# A nanobody on the acidic edge and tryptophan patch of a bacterial lipocalin-family protein

The surface covered here is mixed. Acidic side chains line one stretch, a tryptophan sits among nonpolar neighbors beside them, and a polar loop closes the far side. It belongs to the target, a bacterial lipocalin/cytosolic fatty-acid binding domain-containing protein. The binder is a nanobody, a single antibody domain that makes contact mainly through three loops, CDR1 to CDR3. Everything below is computed, structures and binding effects alike; none of these proteins has been made or tested.

Target sequence: MKKLILGLYLSLFSLGCASMDYTHTVSEVELDRFMKKWYVIAGRLTFMEKGCHNAVEDYTWNEKKQRIDIDFYFNKDSFDGKIKKIPQKAWIKNKTTNAHWKVSPFWPLKFDYLVVALADDYSWTAIGVPNQKYLWIMADHWEMDDEKLSEIIEEIKLKGYNVNEVNRVPQKW

Starting nanobody sequence: QVQLQESGGGLVQPGGSLRLSCAASGSISRLSKVGWYRQPPGKQREWVATITRRGWTMYADSVKGRFAISRDNAKNTVYLQMNDLKPEDTAVYYCNAYRGGRQSWGQGTQVTVSS

The predicted pose of the binder on its target:
């Protein structure tokens, strides 16, 4: 019995160690509710986002181009720091769920964007990538207390996404 | 759960037009989106077009410029206007709707494009 249980754990561990991509998303994103301003509350962010303050992702549906226009901006290193803007374009890959996008900061670069978690009232969301290297926790209001943030992080963890080294993004508006 | 009933399918010549209707048992203004899918003979079901609650439309590349999705909230009906039909548009067309993360499917309507 112990040998069988150990064998099962090793099999499951070996599959995980074979670099299986994370593919889970919420079952539906209502696009017209999701296309709004999102404040980046916390995450494991890219190198270009290091030291960001007041990071905002503002999503607009471009019906003519059939895409999402992303207005991403932040202050570098302090609330009074130089404003950095990284406009991006995104296309919905999974048209059934709207929860998997391809995001491009410039041609020909494209990244997977996964809606890992989303509040029922659309007050917050968690965004991941298949290799789990990055995580963005975003909200429709810039203030979030530590208890609420901890609840969100636990929900993401229960969905099997890596939540190590999640840091707050300073927000002051 | 919303019930959906498609109609308007039929036999049509290449280059012809059809308008499909998807009648809903309840208010479509409360649906997060309504879509059309199709299943060609011997192939998997594929996405065709979507209309959101706010009226935003999306189309598969294969139908862009030929098909138009619209809705009439007063009649609780979503339409798919299909123009310049081609033999490859032959399929069973299904209506699909979302409410609160739940899907509903219609029974389908056959569209045949043949000379």
């Amino acid at each position: 019995m112990k040998k069988l249980i150990l064998g099962l754990y090793l099999s499951l561990f070996s599959l995980g160690c074979a670099s299986m991509d994370y593919t889970h998303t919420v079952s539906e994103v209502e696009l017209d509710r999701f296309m709004k301003k999102w404040y980046v509350i916390a995450g494991r962010l890219t190198f270009m986002e290091k030291g960001c303050h007041n990071a905002v992702e503002d999503y607009t549906w471009n019906e003519k181009k059939q895409r999402i226009d992303i207005d991403f901006y932040f202050n570098k290193d302090s609330f009074d720091g130089k404003i950095k803007k990284i406009p991006q374009k995104a296309w919905i890959k999974n048209k059934t769920t709207n929860a998997h996008w391809k995001v491009s900061p410039f041609w020909p670069l494209k990244f997977d964007y996964l809606v890992v978690a989303l509040a029922d009232d659309y007050s917050w969301t968690a965004i991941g990538v298949p290799n789990q290297k990055y995580l963005w926790i975003m909200a429709d209001h810039w203030e979030m207390d530590d208890e609420k943030l901890s609840e969100i992080i636990e929900e993401i963890k229960l969905k099997g996404y890596n939540v190590n080294e999640v840091n707050r993004v300073p927000q002051k508006w | 759960q919303v019930q959906l009933q498609e109609s308007g399918g039929g036999l049509v010549q290449p280059g012809g037009s059809l308008r499909l209707s998807c009648a809903a048992s309840g208010s479509i203004s409360r649906l997060s989106k309504v879509g059309w899918y199709r299943q060609p003979p011997g192939k998997q079901r594929e996405w065709v077009a979507t209309i959101t609650r706010r009226g935003w439309t999306m189309y598969a590349d294969s139908v862009k410029g030929r098909f138009a999705i619209s809705r009439d909230n007063a009649k609780n009906t979503v339409y798919l206007q299909m123009n310049d039909l081609k033999p490859e548009d032959t399929a069973v067309y299904y209506c699909n709707a979302y409410r609160g993360g739940r899907q509903s499917w219609g029974q389908g309507t056959q569209v045949t494009v043949s000379s």

Residues are numbered sequentially along each chain. In the starting model, CDR2 does most of the work. The binder's R53 and R54 meet the target's E30 and D32, its W56 and M58 cover the target's L31, M35 and W61, and its T57 and Y59 reach E63 and Q66. CDR1 (S32, K33) and CDR3 (Y98) hold the target's E28 and the loop at K95 and T96.

## CDR3 and CDR1 beside E28

The Y98E variant shows much poorer predicted binding, so the parent sequence stays as it is. In the parent, CDR3 residue Y98 packs against the target's E28, and its side chain hydrogen-bonds to the backbone of T96. The model finds no reliable placement for E98. A likely reason is charge: glutamate puts a second negative group next to E28.

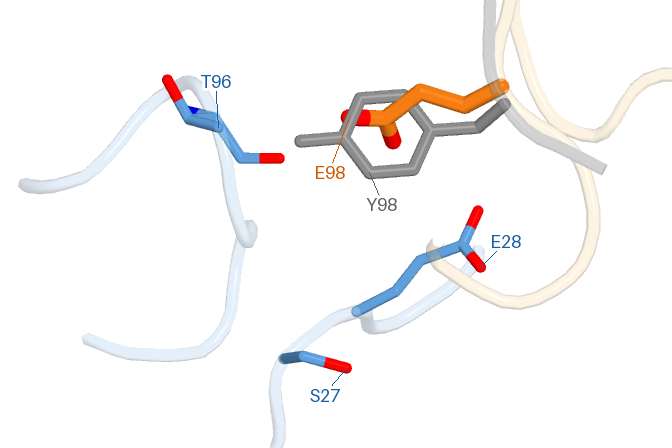
Close-up of Y98E, with the old side chain in gray, the new one in orange, and the target's S27, E28 and T96 in blue. The close-ups each come from a single predicted structure, whose polar contacts are dashed; the text follows the consensus of the predictions, so the two can differ.

For S32A, the predicted affinity flag points down, by a plain margin, and the parent sequence is kept. S32 in CDR1 hydrogen-bonds to the target's E28 and packs on E30. Alanine keeps the E30 contact but has no polar group to bond with E28, which probably accounts for some of the loss. The binder's M58 also loses its contact with the target's Q66.

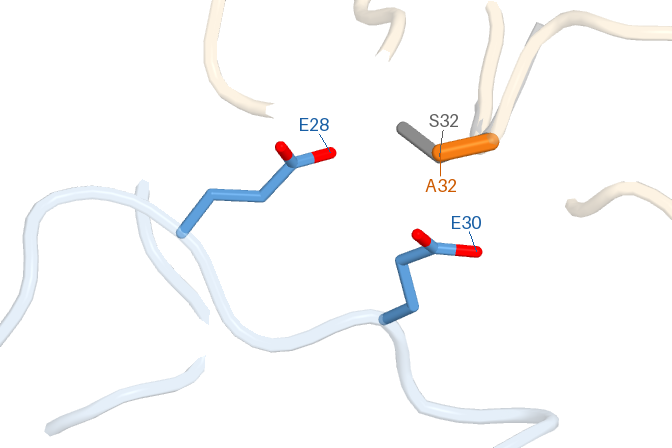
Close-up of S32A beside the target's E28 and E30.

## The CDR2 arginines and T57

Think of R53D as a predicted downgrade to binding, and a large one; it is not carried forward. R53 forms a salt bridge with the target's E30, while its backbone hydrogen-bonds to D32. With aspartate the modelled position becomes uncertain. Replacing a positive charge with a negative one beside two acidic residues plausibly turns attraction into repulsion.

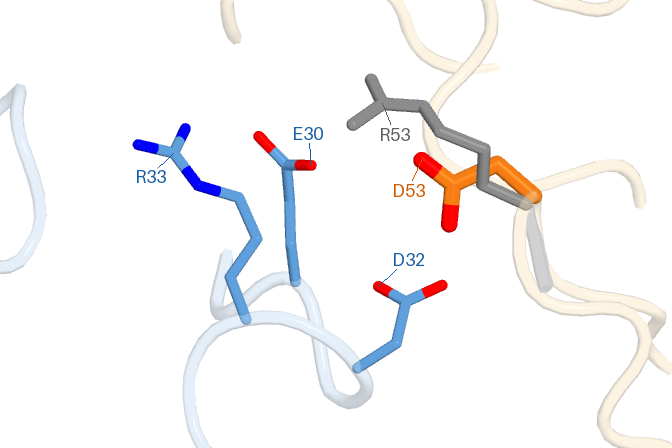
Close-up of R53D, the variant laid onto the earlier design's pose, with the target's E30, D32 and R33.

With the parent sequence as the baseline, R54Y is predicted to lower affinity for the target sharply, and the parent stands. R54 lies against the target's D32 and also hydrogen-bonds to it through its backbone. The model cannot place Y54 with confidence, so no replacement contacts can be read. Tyrosine does lack the positive charge that suits D32, and that may be part of the cause.

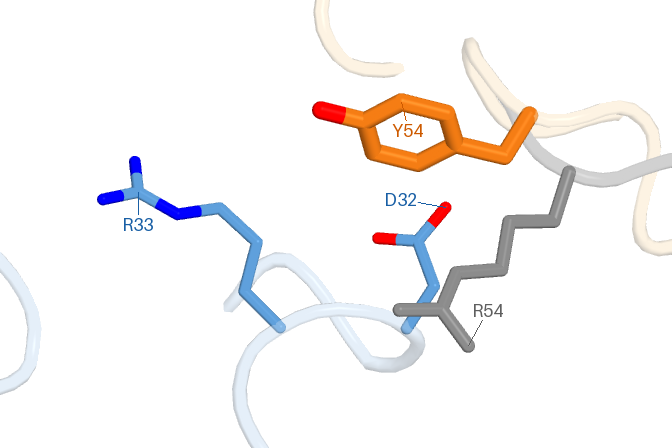
Close-up of R54Y near the target's D32 and R33.

The T57I variant shows essentially unchanged predicted binding, and the parent sequence is retained. T57 hydrogen-bonds to the target's E63 through its side chain, and to E63 and Q66 through its backbone. I57 leaves only faint contact with both residues. Elsewhere, the side chain of R54 gains a hydrogen bond to the backbone of D32, which might offset part of the loss, though the contacts do not fully explain so even a result.

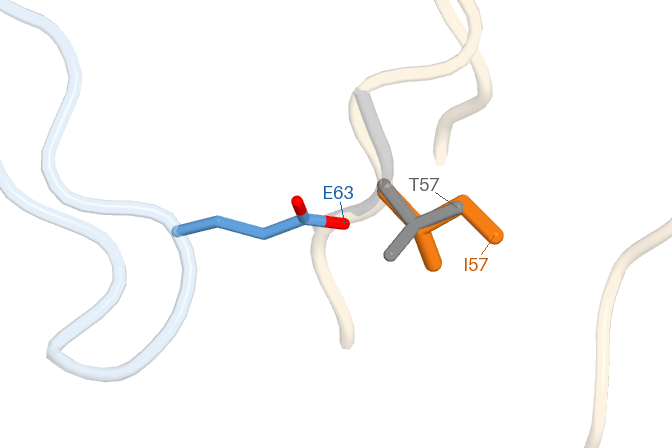
Close-up of T57I beside the target's E63.

## K33 and W56, on either side of the arginines

For K33D, the predicted affinity flag is firmly down, and the substitution is dropped. K33 in CDR1 reaches the target's loop, where its side chain hydrogen-bonds to the backbone of K95 and T96. Aspartate has no dependable modelled position here. It is shorter than lysine and opposite in charge, so it probably cannot replace that reach.

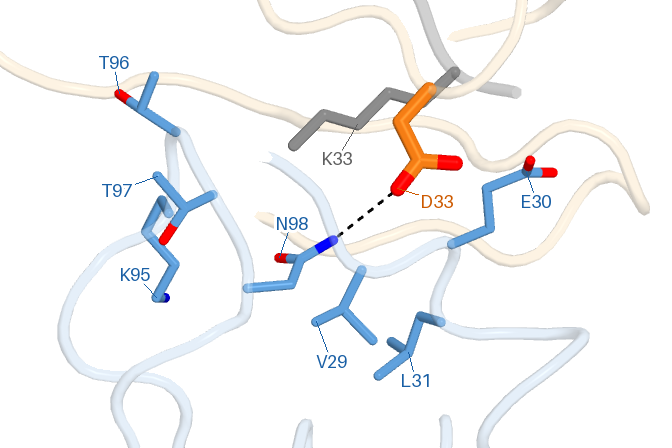
Close-up of K33D, with the target's V29, E30, L31, K95, T96, T97 and N98.

Think of W56N as a large predicted downgrade to binding; the parent sequence is unchanged. W56 in CDR2 spreads over the target's D32, M35 and W61. N56 cannot be positioned reliably. Asparagine is small and polar, and it likely gives up most of the broad aromatic surface that covers this patch.

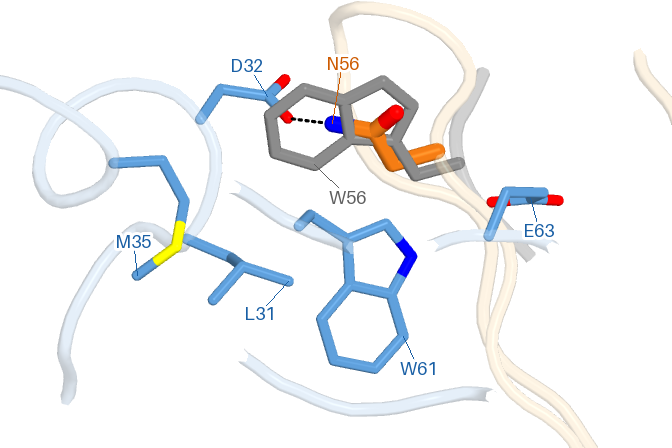
Close-up of W56N, with the target's L31, D32, M35, W61 and E63.

## The Q66 edge and a return to E28

Against the parent baseline, the double variant Y59S/G101A is predicted to lower affinity for the target severely, and neither substitution is kept. Y59, at the end of CDR2, hydrogen-bonds to the target's Q66 through its backbone; G101 in CDR3 only grazes S27 and E28. Neither new residue has a trustworthy position. Serine removes a whole aromatic ring, which may matter, but the two changes arrive together and the blame cannot be divided.

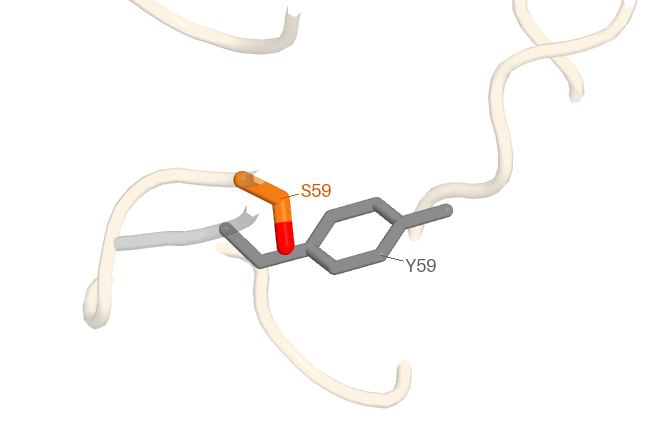
Close-up of Y59S, where no target residue is close enough to be drawn.

The S32H variant shows predicted binding about equal to that of the parent sequence, which therefore remains in place. H32 keeps the hydrogen bond to the target's E28 and packs on both E28 and E30. Around it, T52 gains a hydrogen bond to D32 and the backbone of G100 gains one to E28, while Y98 loses its bond to the backbone of T96. These gains and losses may roughly cancel.

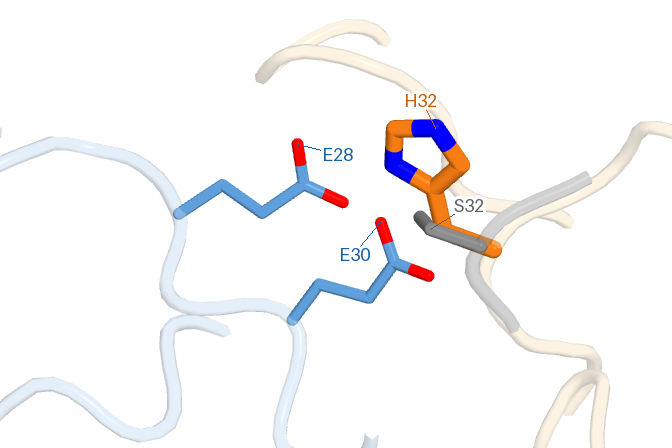
Close-up of S32H beside the target's E28 and E30.

For Y59W, the predicted affinity flag is up, and the substitution is carried forward into a new parent sequence. W59 keeps the backbone hydrogen bond to the target's Q66 and adds side-chain packing on E63 and Q66. The larger aromatic surface is the probable source of the gain. T52 also picks up a hydrogen bond to D32, while M58 gives up its contact with Q66.

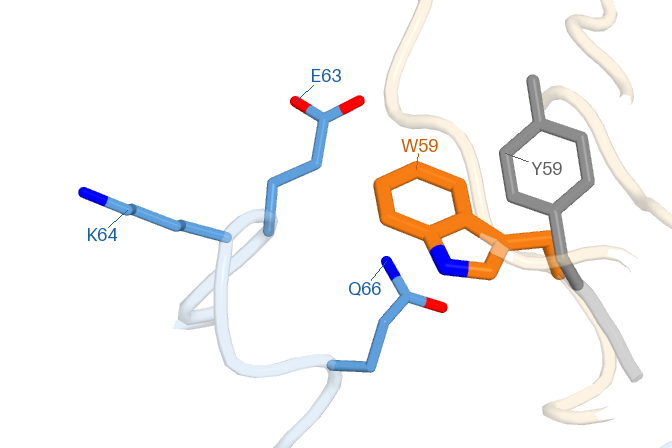
Close-up of Y59W, with the target's E63, K64 and Q66.

## The tryptophan patch

Think of M58F as a strong predicted downgrade to binding; the parent sequence, now carrying W59, stays. M58 in CDR2 rests on the target's W61. Phenylalanine is nonpolar too, yet the model cannot settle on a position for it. Its rigid ring may fit poorly where methionine's slimmer chain is accommodated.

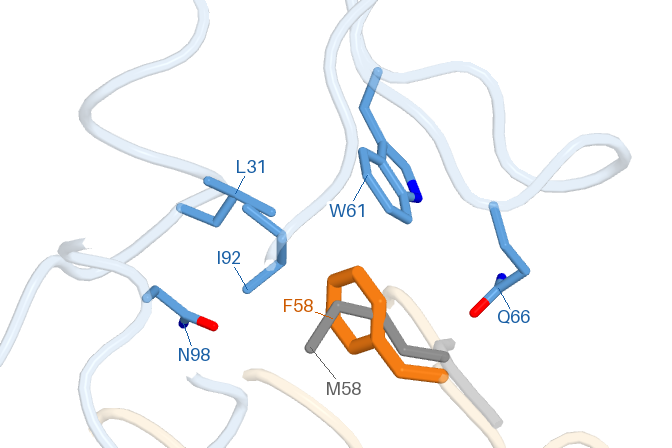
Close-up of M58F, with the target's L31, W61, Q66, I92 and N98.

Measured from the parent baseline, W56R is predicted to reduce affinity for the target greatly, and it is set aside. In this parent, W56 covers the target's L31, D32, M35 and W61. R56 gains a salt bridge with D32 and still packs on W61, but its contacts with L31 and M35 disappear. T52 now packs on D32. The new charge pair apparently does not repay the lost nonpolar coverage.

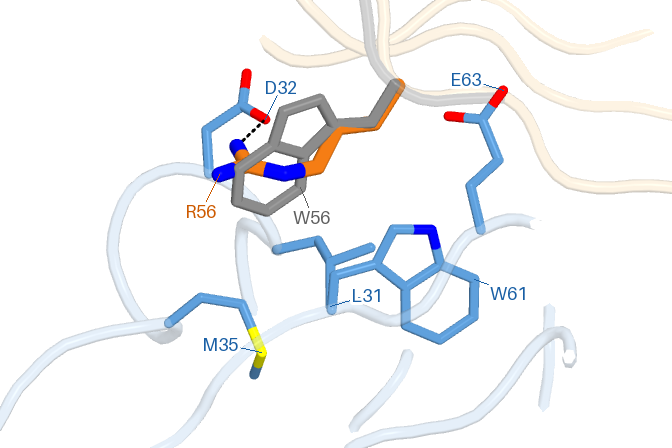
Close-up of W56R, with the target's L31, D32, M35, W61 and E63.

## CDR3 and K33 against the polar loop

The Y98M variant shows better predicted binding, and M98 joins W59 in the parent sequence. Tyrosine's hydrogen bond to the backbone of the target's T96 is gone, but methionine packs on T96 as well as E28. An uncharged, flexible side chain probably settles well across both residues, with the added packing outweighing the lost bond.

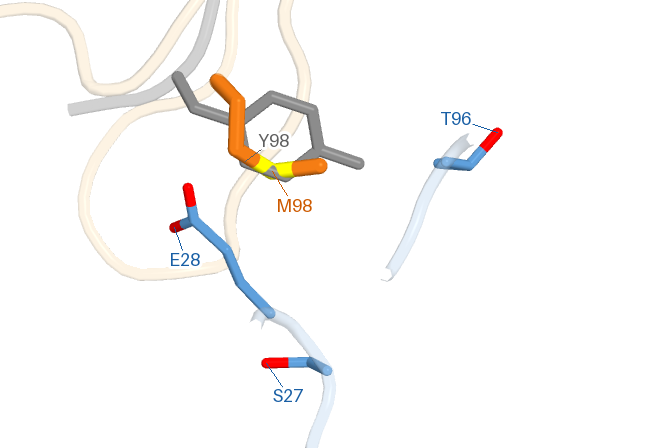
Close-up of Y98M, with the target's S27, E28 and T96.

For K33W, the predicted affinity flag is down, a plain loss, and lysine stays. W33 packs on the target's E28, V29 and T97 but no longer hydrogen-bonds to the backbone of K95 and T96. R54 gains a side-chain bond to the backbone of D32 and M58 touches K95, while M98 loses T96. Tryptophan's extra surface seems not to make up for lysine's polar contacts.

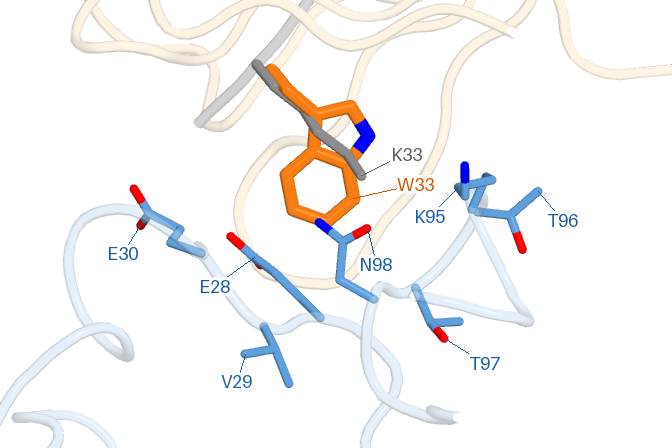
Close-up of K33W, with the target's E28, V29, E30, K95, T96, T97 and N98.

Think of G100S as a neutral edit for predicted binding, leaving the parent sequence untouched. G100 in CDR3 just brushes the target's E28, and S100 does the same. With so little contact before or after, a flat result is unsurprising.

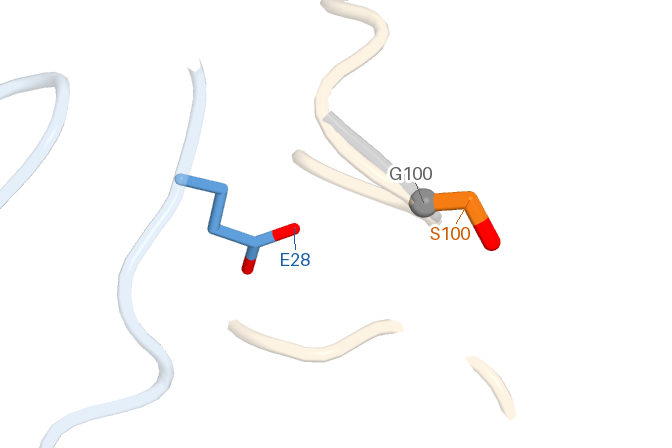
Close-up of G100S beside the target's E28.

With the parent as the baseline, K33L is predicted to lower affinity for the target by a large margin, and it goes no further. L33 makes only slight contact with the target's T96 and N98, and W56 loses its packing on L31. Leucine cannot form the side-chain hydrogen bonds that lysine makes to the backbone of K95 and T96, a likely contributor.

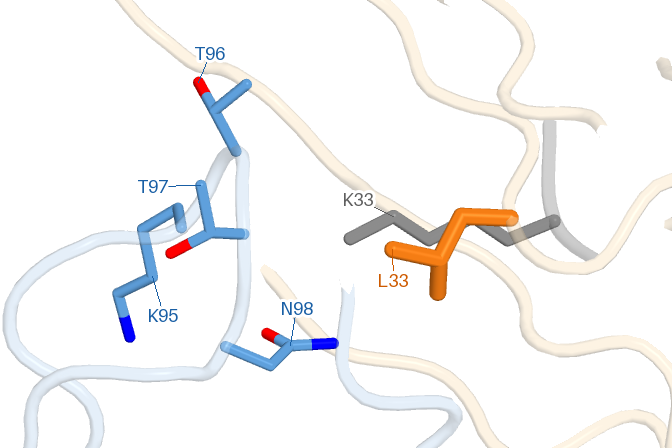
Close-up of K33L, with the target's K95, T96, T97 and N98.

## CDR2 from E63 to W61

The M58R/W59Y variant shows far poorer predicted binding, and the parent sequence holds. R58 packs on the target's L31, W61 and Q66 and hydrogen-bonds to N98, so it gains contacts. Y59 keeps the backbone bond to Q66 but loses the packing on E63 and Q66 that W59 provides. That lost packing may contribute, but the pair is tried together, so its share is unknown.

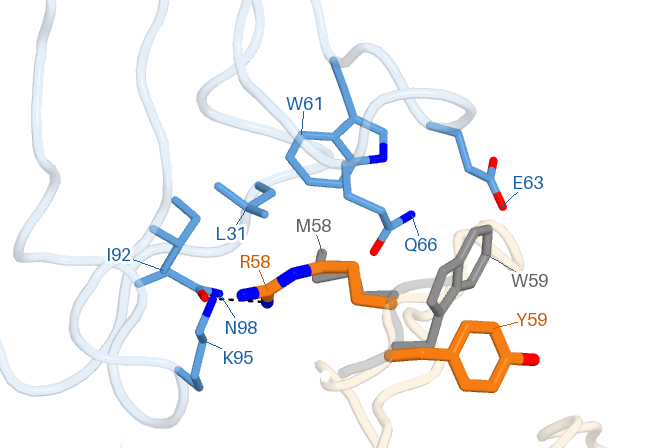
Close-up of M58R/W59Y, with the target's L31, W61, E63, Q66, I92, K95 and N98.

For T57R/M58L, the predicted affinity flag is up, and both substitutions enter the parent sequence. R57 keeps the backbone hydrogen bonds to the target's E63 and Q66, and its side chain now forms a salt bridge with E63. L58 preserves the packing on L31 and W61. The new charge pairing is a plausible source of the gain, but the two substitutions are not separated.

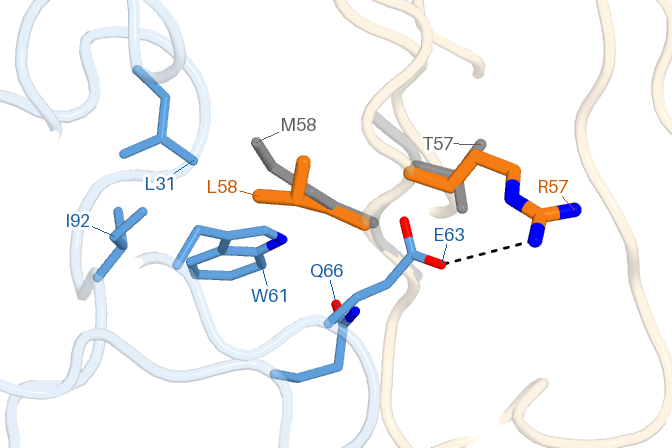
Close-up of T57R/M58L, with the target's L31, W61, E63, Q66 and I92.

## The assembled interface

The best design overall carries T57R, M58L, Y59W and Y98M, and is predicted to bind far better than the starting nanobody.

Best design sequence: QVQLQESGGGLVQPGGSLRLSCAASGSISRLSKVGWYRQPPGKQREWVATITRRGWRLWADSVKGRFAISRDNAKNTVYLQMNDLKPEDTAVYYCNAMRGGRQSWGQGTQVTVSS

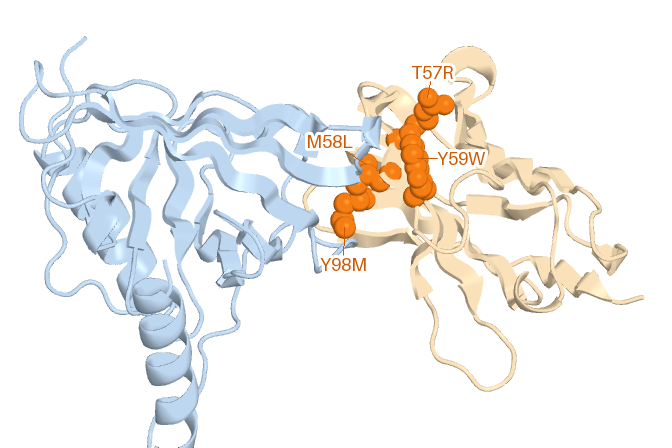
The whole final complex, with the target in pale blue, the binder in pale orange, and the side chains that differ from the start as orange spheres.

## What this target wants from a binder

The predictions favor a binder that matches each part of the surface separately. Facing the acidic stretch, positions 53 and 54 do best as arginines, near the target's E30 and D32; the single replacement tried at each is costly. Position 32 favors a side chain that can hydrogen-bond to E28: serine and histidine rank alike, alanine worse.

Position 33 favors lysine, which reaches the backbone of K95 and T96. Acidic, aromatic and aliphatic replacements all lose ground. Over L31, M35 and W61, position 56 favors tryptophan, and neither a small polar residue nor an arginine with its own salt bridge stands in for it.

Position 58 seems to want a compact nonpolar side chain, methionine or leucine. Phenylalanine fares badly there, and arginine does so in a pair that also loses W59. Position 59 favors tryptophan over tyrosine. At position 57, arginine looks promising opposite E63, though it is tried only alongside M58L, and isoleucine is neutral.

In CDR3, position 98 favors methionine over tyrosine, and glutamate beside E28 is best avoided. Position 100 tolerates serine without benefit. The broad lesson is to place positive charge against the acidic residues, keep nonpolar bulk over the tryptophan patch, and avoid adding negative charge near E28, E30 and D32.